# Substitutions in a minibinder against a Geoglobus rubrerythrin-domain protein

The starting design is a helical minibinder of 93 residues that rests its third and fourth helices against a rubrerythrin diiron-binding domain-containing protein from Geoglobus.

Target: MGGEVNRKMVINEEVLAHLIEKAIKIEESNVNMLLKLFMAEDDENGRRILYDLLRDSELHKTKLIECLKGLKGSKIPEPDLTKHYDFEEMFYAEKAAILRKIKVVLRDYYRYLLEDLKRADVEKEIDPAVTKRVIPCLEFLVEEKERHVRLVSEVWKAY

Starting design: MDLIEEAIDRLEDMLDDDDDGAEEFLEELERERKKRNNPDFVAAVFLAVEGADEFVELRRKRKSGKNVDDTEFDEAPYSLELLIRLIRRLFRE

Backbone model:
Amino acid sequence: MGGEVNRKMVINEEVLAHLIEKAIKIEESNVNMLLKLFMAEDDENGRRILYDLLRDSELHKTKLIECLKGLKGSKIPEPDLTKHYDFEEMFYAEKAAILRKIKVVLRDYYRYLLEDLKRADVEKEIDPAVTKRVIPCLEFLVEEKERHVRLVSEVWKAY
Amino acid sequence: MDLIEEAIDRLEDMLDDDDDGAEEFLEELERERKKRNNPDFVAAVFLAVEGADEFVELRRKRKSGKNVDDTEFDEAPYSLELLIRLIRRLFRE
Repeated sequence: MGGEVNRKMVINEEVLAHLIEKAIKIEESNVNMLLKLFMAEDDENGRRILYDLLRDSELHKTKLIECLKGLKGSKIPEPDLTKHYDFEEMFYAEKAAILRKIKVVLRDYYRYLLEDLKRADVEKEIDPAVTKRVIPCLEFLVEEKERHVRLVSEVWKAY
Repeated sequence: MDLIEEAIDRLEDMLDDDDDGAEEFLEELERERKKRNNPDFVAAVFLAVEGADEFVELRRKRKSGKNVDDTEFDEAPYSLELLIRLIRRLFRE
């Protein structure tokens, strides 16, 4: 089995930067998907929820970019306008289920990063000043994604 | 759903192998997504594409002789591996 032995590699500042950069890209793709869904949405309550998710996801990107600054090897990702996620023609229940699952995965992505950053041996690889700055950002993002999961689950109705 | 499990298994194999068929595999996933009206599979494909796209692009660039940052190349598997694990967890729960 080799549980802890298999996890001897400790996250370092470059891997942390990479994982944050990927999260920024996923949030950007999610924003693009939400924008398309918002533009196609005729229901006022649906539009409001989609706008709130869109606005929040832009804020979450900004927080991730702030956390990325100063990390060794970091690069602020550029938007990839060529990516297309063509889900806007689905029924409301299907859209909600897709969005919910994406939010669950993002929440768990941030939780896994948090767990790695809170390991006792992380200080050998990452400056404590960096972890002190990044941990609260990830804790905020976990709470936000939990809220988004509930929001998506509670307010869209199958029509 | 056998296809979702197969797709995830192939993504894990990509982490270990230098597979030339990675771009075609991602395109196959998108085609299968459009054939299936299944929210679980659509969400899985969204996340798989996001996890694998840079990994596949960096490997393609290296094979074509283009300059690839060794650090980026070595790090790309970390995010893909994490996303694969989370996708598997999502569909087992």

On binder helix 3, F46 and L47 meet largely nonpolar surface, while D40, E50 and D53 pair with target lysines. On helix 4, Y78, L82, L83 and L86 lie along a stretch that includes the target's V15, I26, Y109 and Y112.

Every structure and change in binding described here is computed, not measured. Each trial alters the template, meaning the best design so far, and is compared with it. Substitutions are always in the binder.

## Trial 1: V42E and R85F

Problem: V42 rests on the target's I98, and R85 on its Y112. After V42E and R85F, is the binder predicted to bind more or less avidly?

Solution: Apparently neither; predicted binding is about the same, and the template stays. E42 keeps I98 and adds the target's M90, while F85 moves to the target's E4 and V5. Glutamate's methylene groups may stand in for valine.

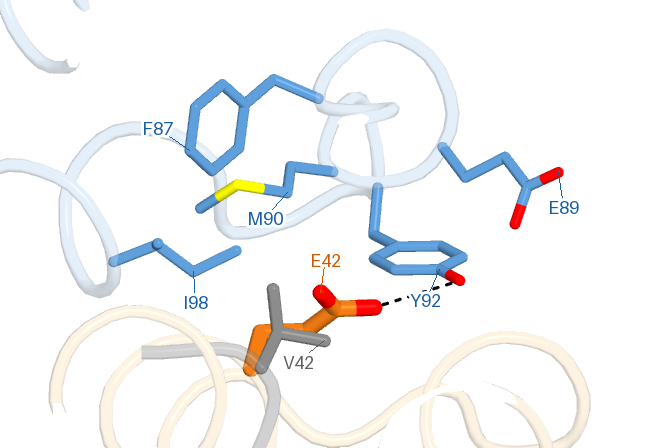
V42E near the target's M90 and I98, with the old side chain gray, the new one orange and target residues blue. Only one of the repeated predictions is pictured each time, with dashes for its possible hydrogen bonds; the text follows the consensus of the predictions, so the two can differ.

## Trial 2: D69E

Problem: D69, in a loop, has no steady contact with the target. Does D69E disrupt the predicted association?

Solution: No, it looks unaffected, and the template stays. E69 makes no lasting contact either, so a slightly longer side chain of the same charge probably matters little.

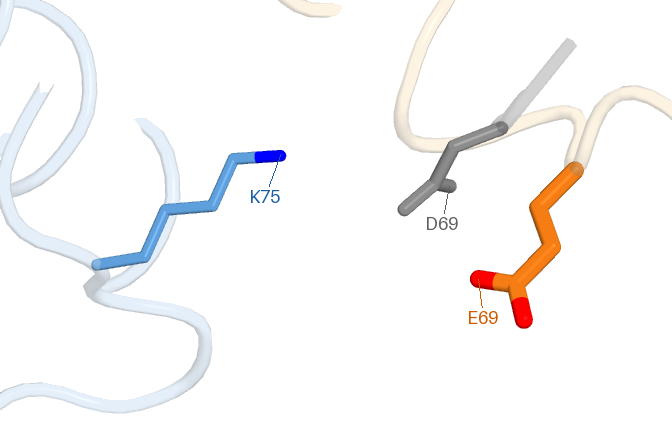
D69E with the target's K75.

## Trial 3: F46L

Problem: F46 sits among the target's S29, Y85, F87 and I102. Could you check whether F46L gives the target a stronger predicted partner than the template?

Solution: No, a far weaker one, and it is dropped. The binder no longer has a reliable modelled position. Leucine is hydrophobic too, but probably cannot fill the space that a flat ring occupies between these residues.

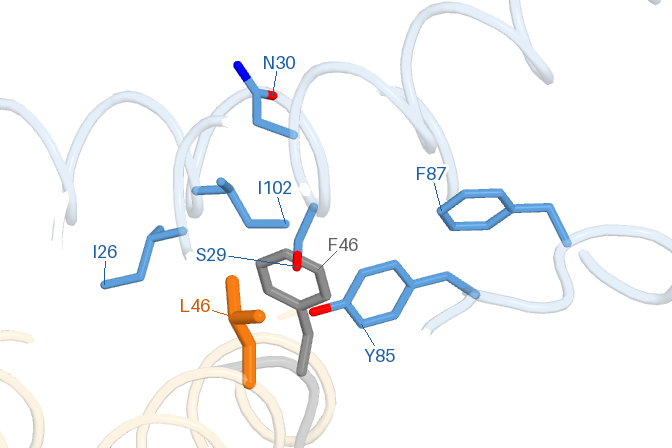
F46L among the target's S29, Y85, F87 and I102.

## Trial 4: E50S

Problem: E50 forms a salt bridge with the target's K83, hydrogen-bonds to S29 and Y85, lies against I26 and Y85, and has a backbone hydrogen bond with K22. After E50S, is predicted binding more or less avid?

Solution: Far less avid, it seems, so E50 stays. No dependable pose emerges. Short, uncharged serine presumably can neither span this polar network nor balance the lysine's charge.

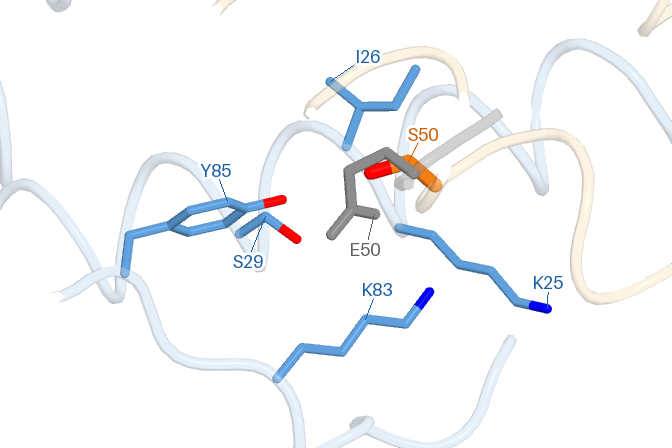
E50S with the target's I26, S29, K83 and Y85.

## Trial 5: P39D and F46Y

Problem: P39 touches the target's E94, and F46 occupies the pocket by Y85 and I102. Do P39D and F46Y disrupt the predicted association?

Solution: Yes, severely, and both are dropped. The placement of the binder becomes uncertain. Aspartate may repel the target's E94, or tyrosine's hydroxyl may not fit the pocket; this trial cannot separate the two.

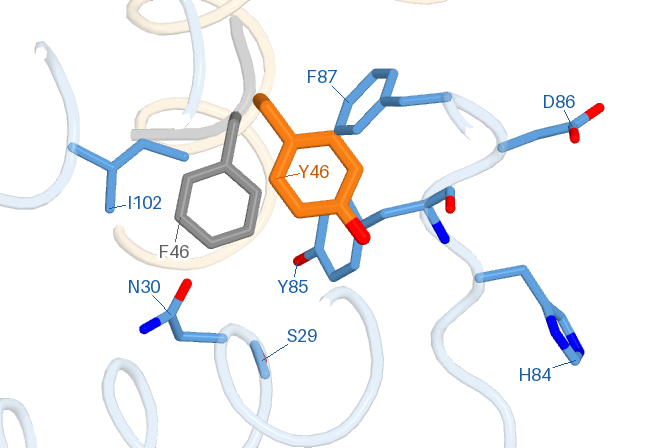
F46Y, laid onto the earlier design's pose, with the target's S29, Y85, F87 and I102.

## Trial 6: R36S

Problem: R36, in a loop, makes no lasting contact with the target. Does R36S give the target a stronger predicted partner?

Solution: Yes, a far stronger one, and R36S enters the template. S36 only grazes the target's M90. Binder R89 gains a salt bridge with the target's D108, but that also appears in trials 1 and 2 without benefit, so the contacts do not explain the gain. Serine may simply suit the loop before helix 3 better.

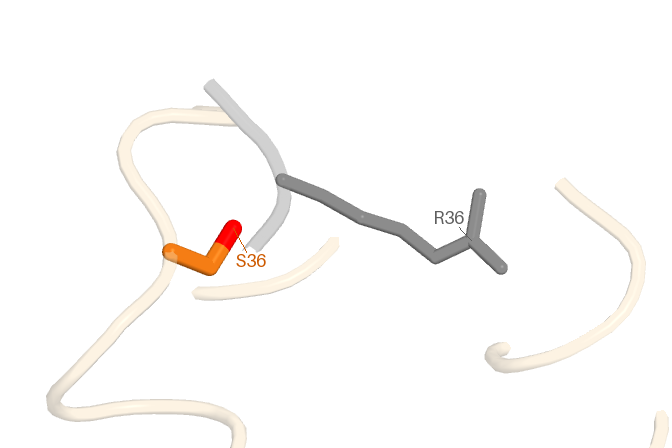
R36S, with no target residue close enough to be drawn.

## Trial 7: R85K and L86Q

Problem: In the new template, R85 lies near the target's K8, a like charge, and L86 rests on its V105, D108, Y109 and Y112. After R85K and L86Q, is predicted binding more or less avid?

Solution: More avid, it seems, and both join the template. K85 only brushes the target's R7 and Y112, while Q86 keeps D108 and Y109. Binder A43, Y78 and E81 gain contacts with the target's I98, I11 and M9, respectively. Repulsion from K8 may ease, or glutamine may suit a spot beside aspartate, but neither substitution can be credited alone.

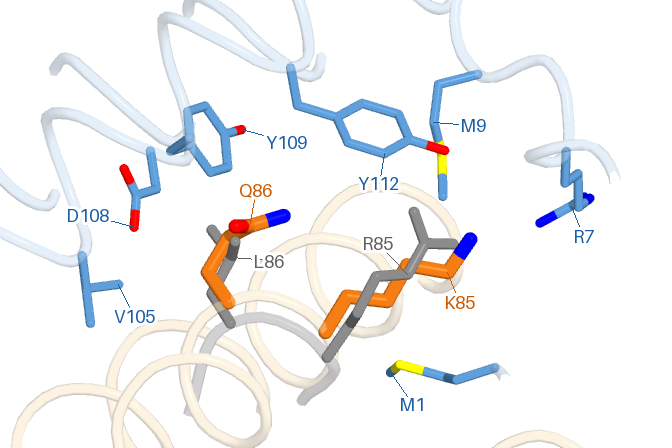
L86Q and R85K with the target's R7, D108, Y109 and Y112.

## Trial 8: E50D

Problem: E50 still links the target's K22, I26, S29, K83 and Y85. Does E50D disrupt the predicted association?

Solution: Yes, severely, so E50 stays. No trustworthy pose is found. Aspartate keeps the charge but is one methylene shorter. Together with E50S, this suggests that the site needs glutamate's reach, and that charge alone is not enough.

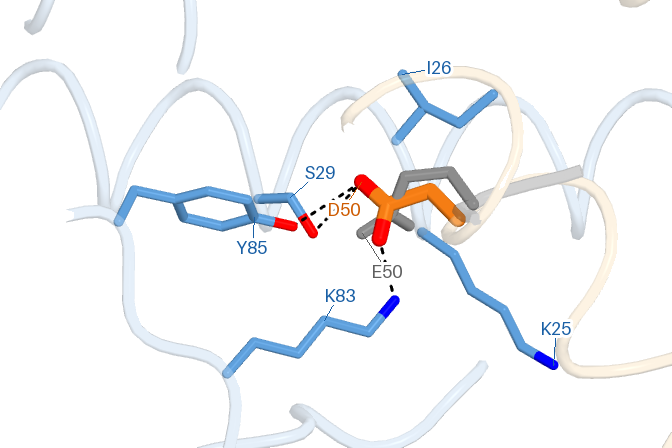
E50D with the target's I26, S29, K83 and Y85.

## Trial 9: R33Y and T71N

Problem: R33, on helix 2, skims the target's Y85 and D86, and T71, on helix 4, has no steady contact. Could you check whether R33Y and T71N make a stronger predicted partner?

Solution: No, a weaker one, and both are dropped. Y33 lies against the target's Y85 and F87 and hydrogen-bonds to the backbone of H84, while N71 grazes E14. Binder L83 loses the target's K22. The added contacts bring no predicted benefit and do not account for the decline.

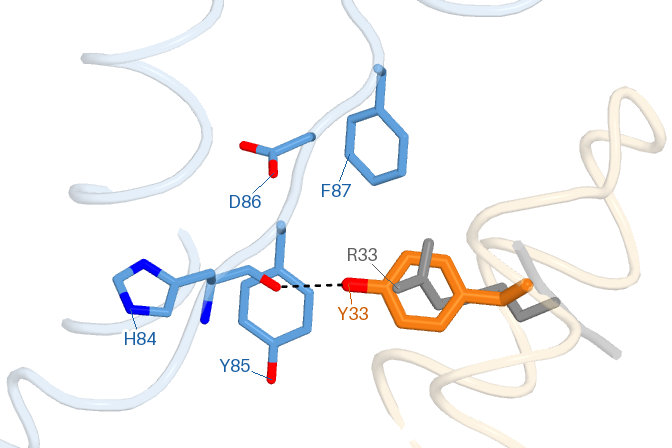
R33Y with the target's H84, Y85, D86 and F87.

## Trial 10: T71N

Problem: T71 has no regular partner on the target. After T71N alone, is predicted binding more or less avid?

Solution: Apparently neither, and the template stays. N71 also stays free of lasting contact. This points to R33Y as the likely cause of the previous decline, perhaps through losing a positive charge near the target's D86.

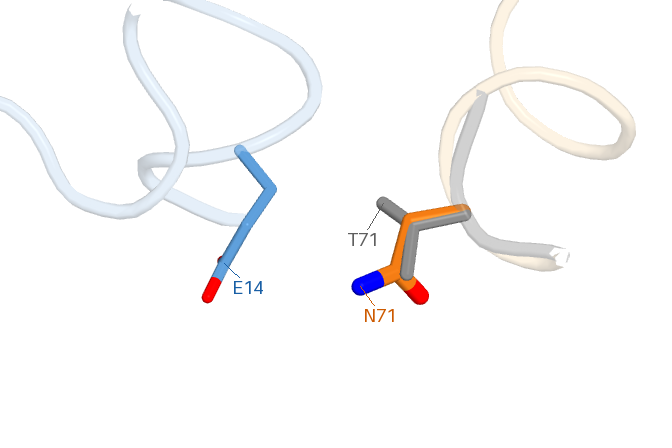
T71N with the target's E14.

## Trial 11: N37R and E75K

Problem: N37, in a loop, lightly touches the target's M90 and E94. E75 lies against its E14 and H18, with a backbone hydrogen bond to H18. Do N37R and E75K disrupt the predicted association?

Solution: No, it looks unaffected, and the template stays. R37 forms a salt bridge with the target's E94, hydrogen-bonds to the backbone of E89 and rests on M90 and F91. K75 keeps the old contacts and adds V15. Binder E50, however, loses its hydrogen bond to the target's Y85, which may offset these additions.

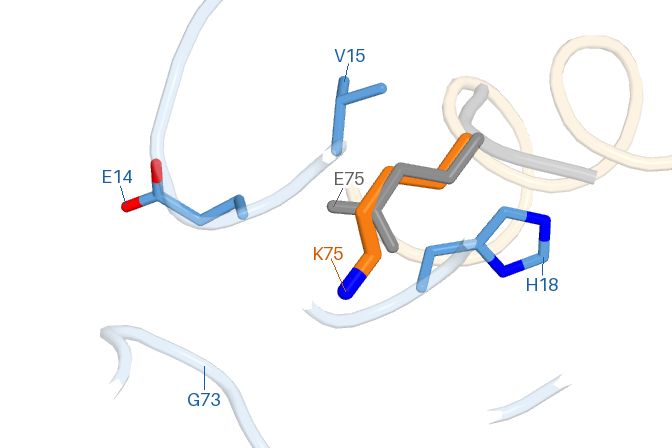
E75K with the target's E14, V15 and H18.

## Trial 12: T71I and A76T

Problem: T71 has no steady contact, and A76, also on helix 4, just reaches the target's H18. Do T71I and A76T give the target a stronger predicted partner?

Solution: No, a far weaker one, and both are dropped. I71 meets the target's E14, and T76 still only brushes H18. Binder Y78 loses the target's I11, and E81 loses R7 and M9. Extra bulk may shift helix 4, though which substitution is responsible is unknown.

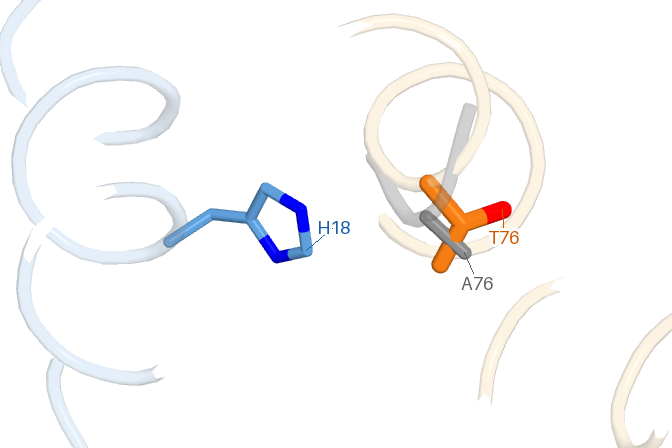
A76T with the target's H18.

## Trial 13: P77D

Problem: P77 sits within helix 4 and has no stable target contact. After P77D, is predicted binding more or less avid?

Solution: Far less avid, it seems, so P77 stays. D77 makes no steady contact either, but its surroundings rearrange. Binder Y78 trades the target's I11 for L19, and E54 and E72 lose their salt bridges to the target's K25 and K75. Proline may shape the helix so that its neighbors meet the target.

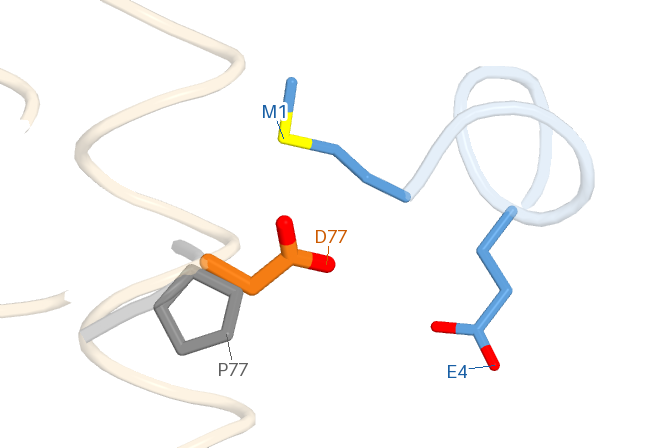
P77D with the target's M1 and E4.

## Trial 14: S36W and Y78W

Problem: S36 now has no lasting contact, while Y78 rests on the target's M9, I11 and V15. Do S36W and Y78W disrupt the predicted association?

Solution: Yes, severely, and both are dropped. The modelled binder has no settled position. Tryptophan could crowd the patch under Y78 or undo the benefit of serine at 36, where both large residues tried appear in poorer designs.

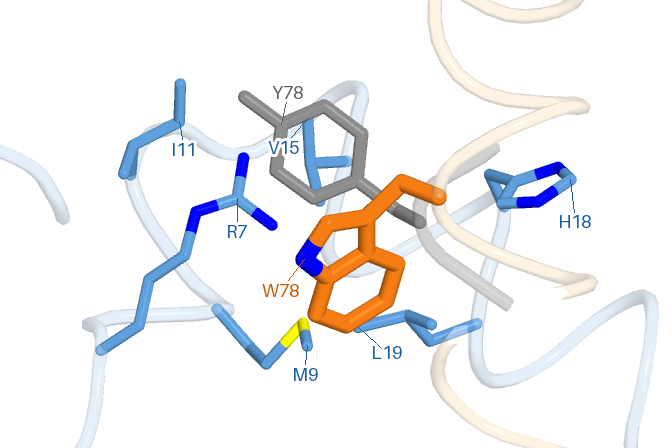
Y78W, laid onto the earlier design's pose, with the target's M9, I11 and V15.

## Trial 15: E30R and L83V

Problem: E30, on helix 2, grazes the target's Y85, and L83 sits against its K22, I26 and Y109. Could you check whether E30R and L83V make a stronger predicted partner?

Solution: No, a far weaker one, and both are dropped. The pose is too uncertain to read. Shorter valine may leave a gap, or the charge reversal may be unwelcome near the target's lysines.

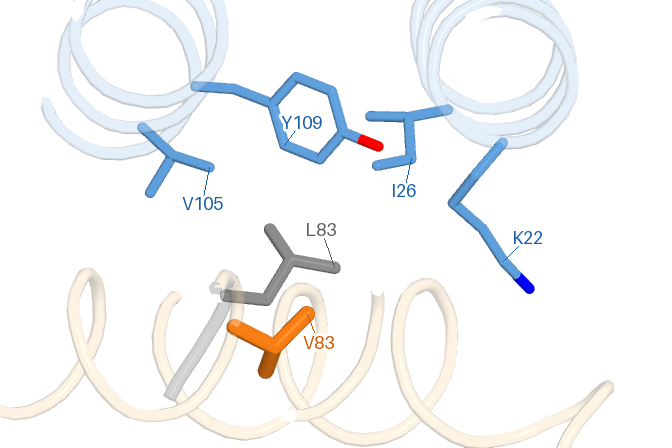
L83V with the target's K22, I26, V105 and Y109.

## Trial 16: L47I and E81V

Problem: L47 rests on the target's I102 and V105. E81 forms a salt bridge with its R7 and touches M9. After L47I and E81V, is predicted binding more or less avid?

Solution: Far less avid, it seems, and both are dropped. I47 keeps leucine's partners, but V81 holds none. Binder Y78, L82 and L90 lose the target's I11, L113 and V105, respectively. The lost salt bridge is a plausible cause, although isoleucine's different branching could also contribute.

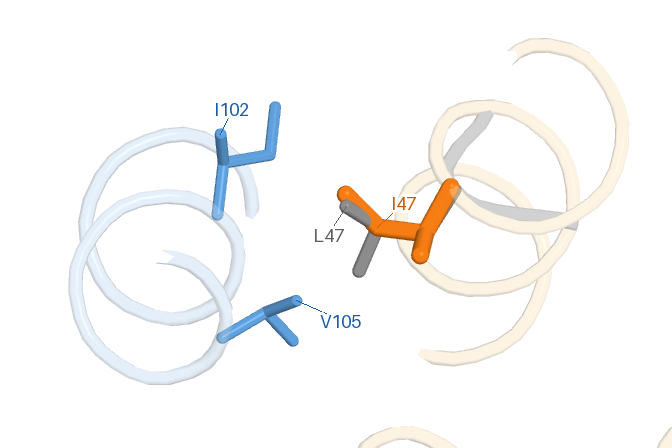
L47I with the target's I102 and V105.

## The final design: R36S, R85K and L86Q

The best design overall is the one from trial 7. It is predicted to bind far better than the starting design, with a confidently modelled interface.

Final design: MDLIEEAIDRLEDMLDDDDDGAEEFLEELERERKKSNNPDFVAAVFLAVEGADEFVELRRKRKSGKNVDDTEFDEAPYSLELLIKQIRRLFRE

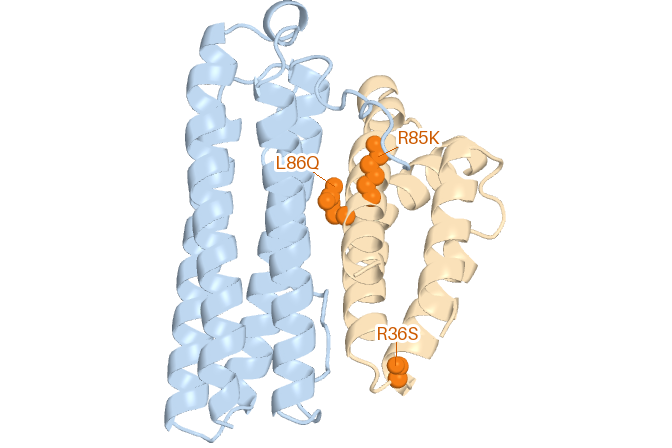
The final complex, with the target pale blue, the binder pale orange and the side chains that differ from the start as orange spheres.

## What this target wants from a binder

On helix 3, the predictions favor phenylalanine at 46, against the target's Y85 and I102, and glutamate at 50, reaching its S29, K83 and Y85. Even the conservative F46L and E50D are very costly. The acidic D40, D53 and E54 complement the target's K101, K22, K83 and K25, and L47 covers its I102 and V105.

On helix 4, the favored design places Y78 on the target's M9, I11 and V15, and L82 and L83 around its Y109. E81 and R89 pair with the target's R7 and D108. K85 and Q86 are favored as a pair, and the evidence for keeping L47, Y78, E81 and L83 likewise comes only from paired substitutions.

Residues with little or no contact matter too: the predictions favor a small serine at 36 and proline at 77. They argue against shortening the side chains at 46 and 50, against adding bulk at 71 and 76 together, and against assuming that extra contacts at the edge, as at 33 or 37, will improve binding.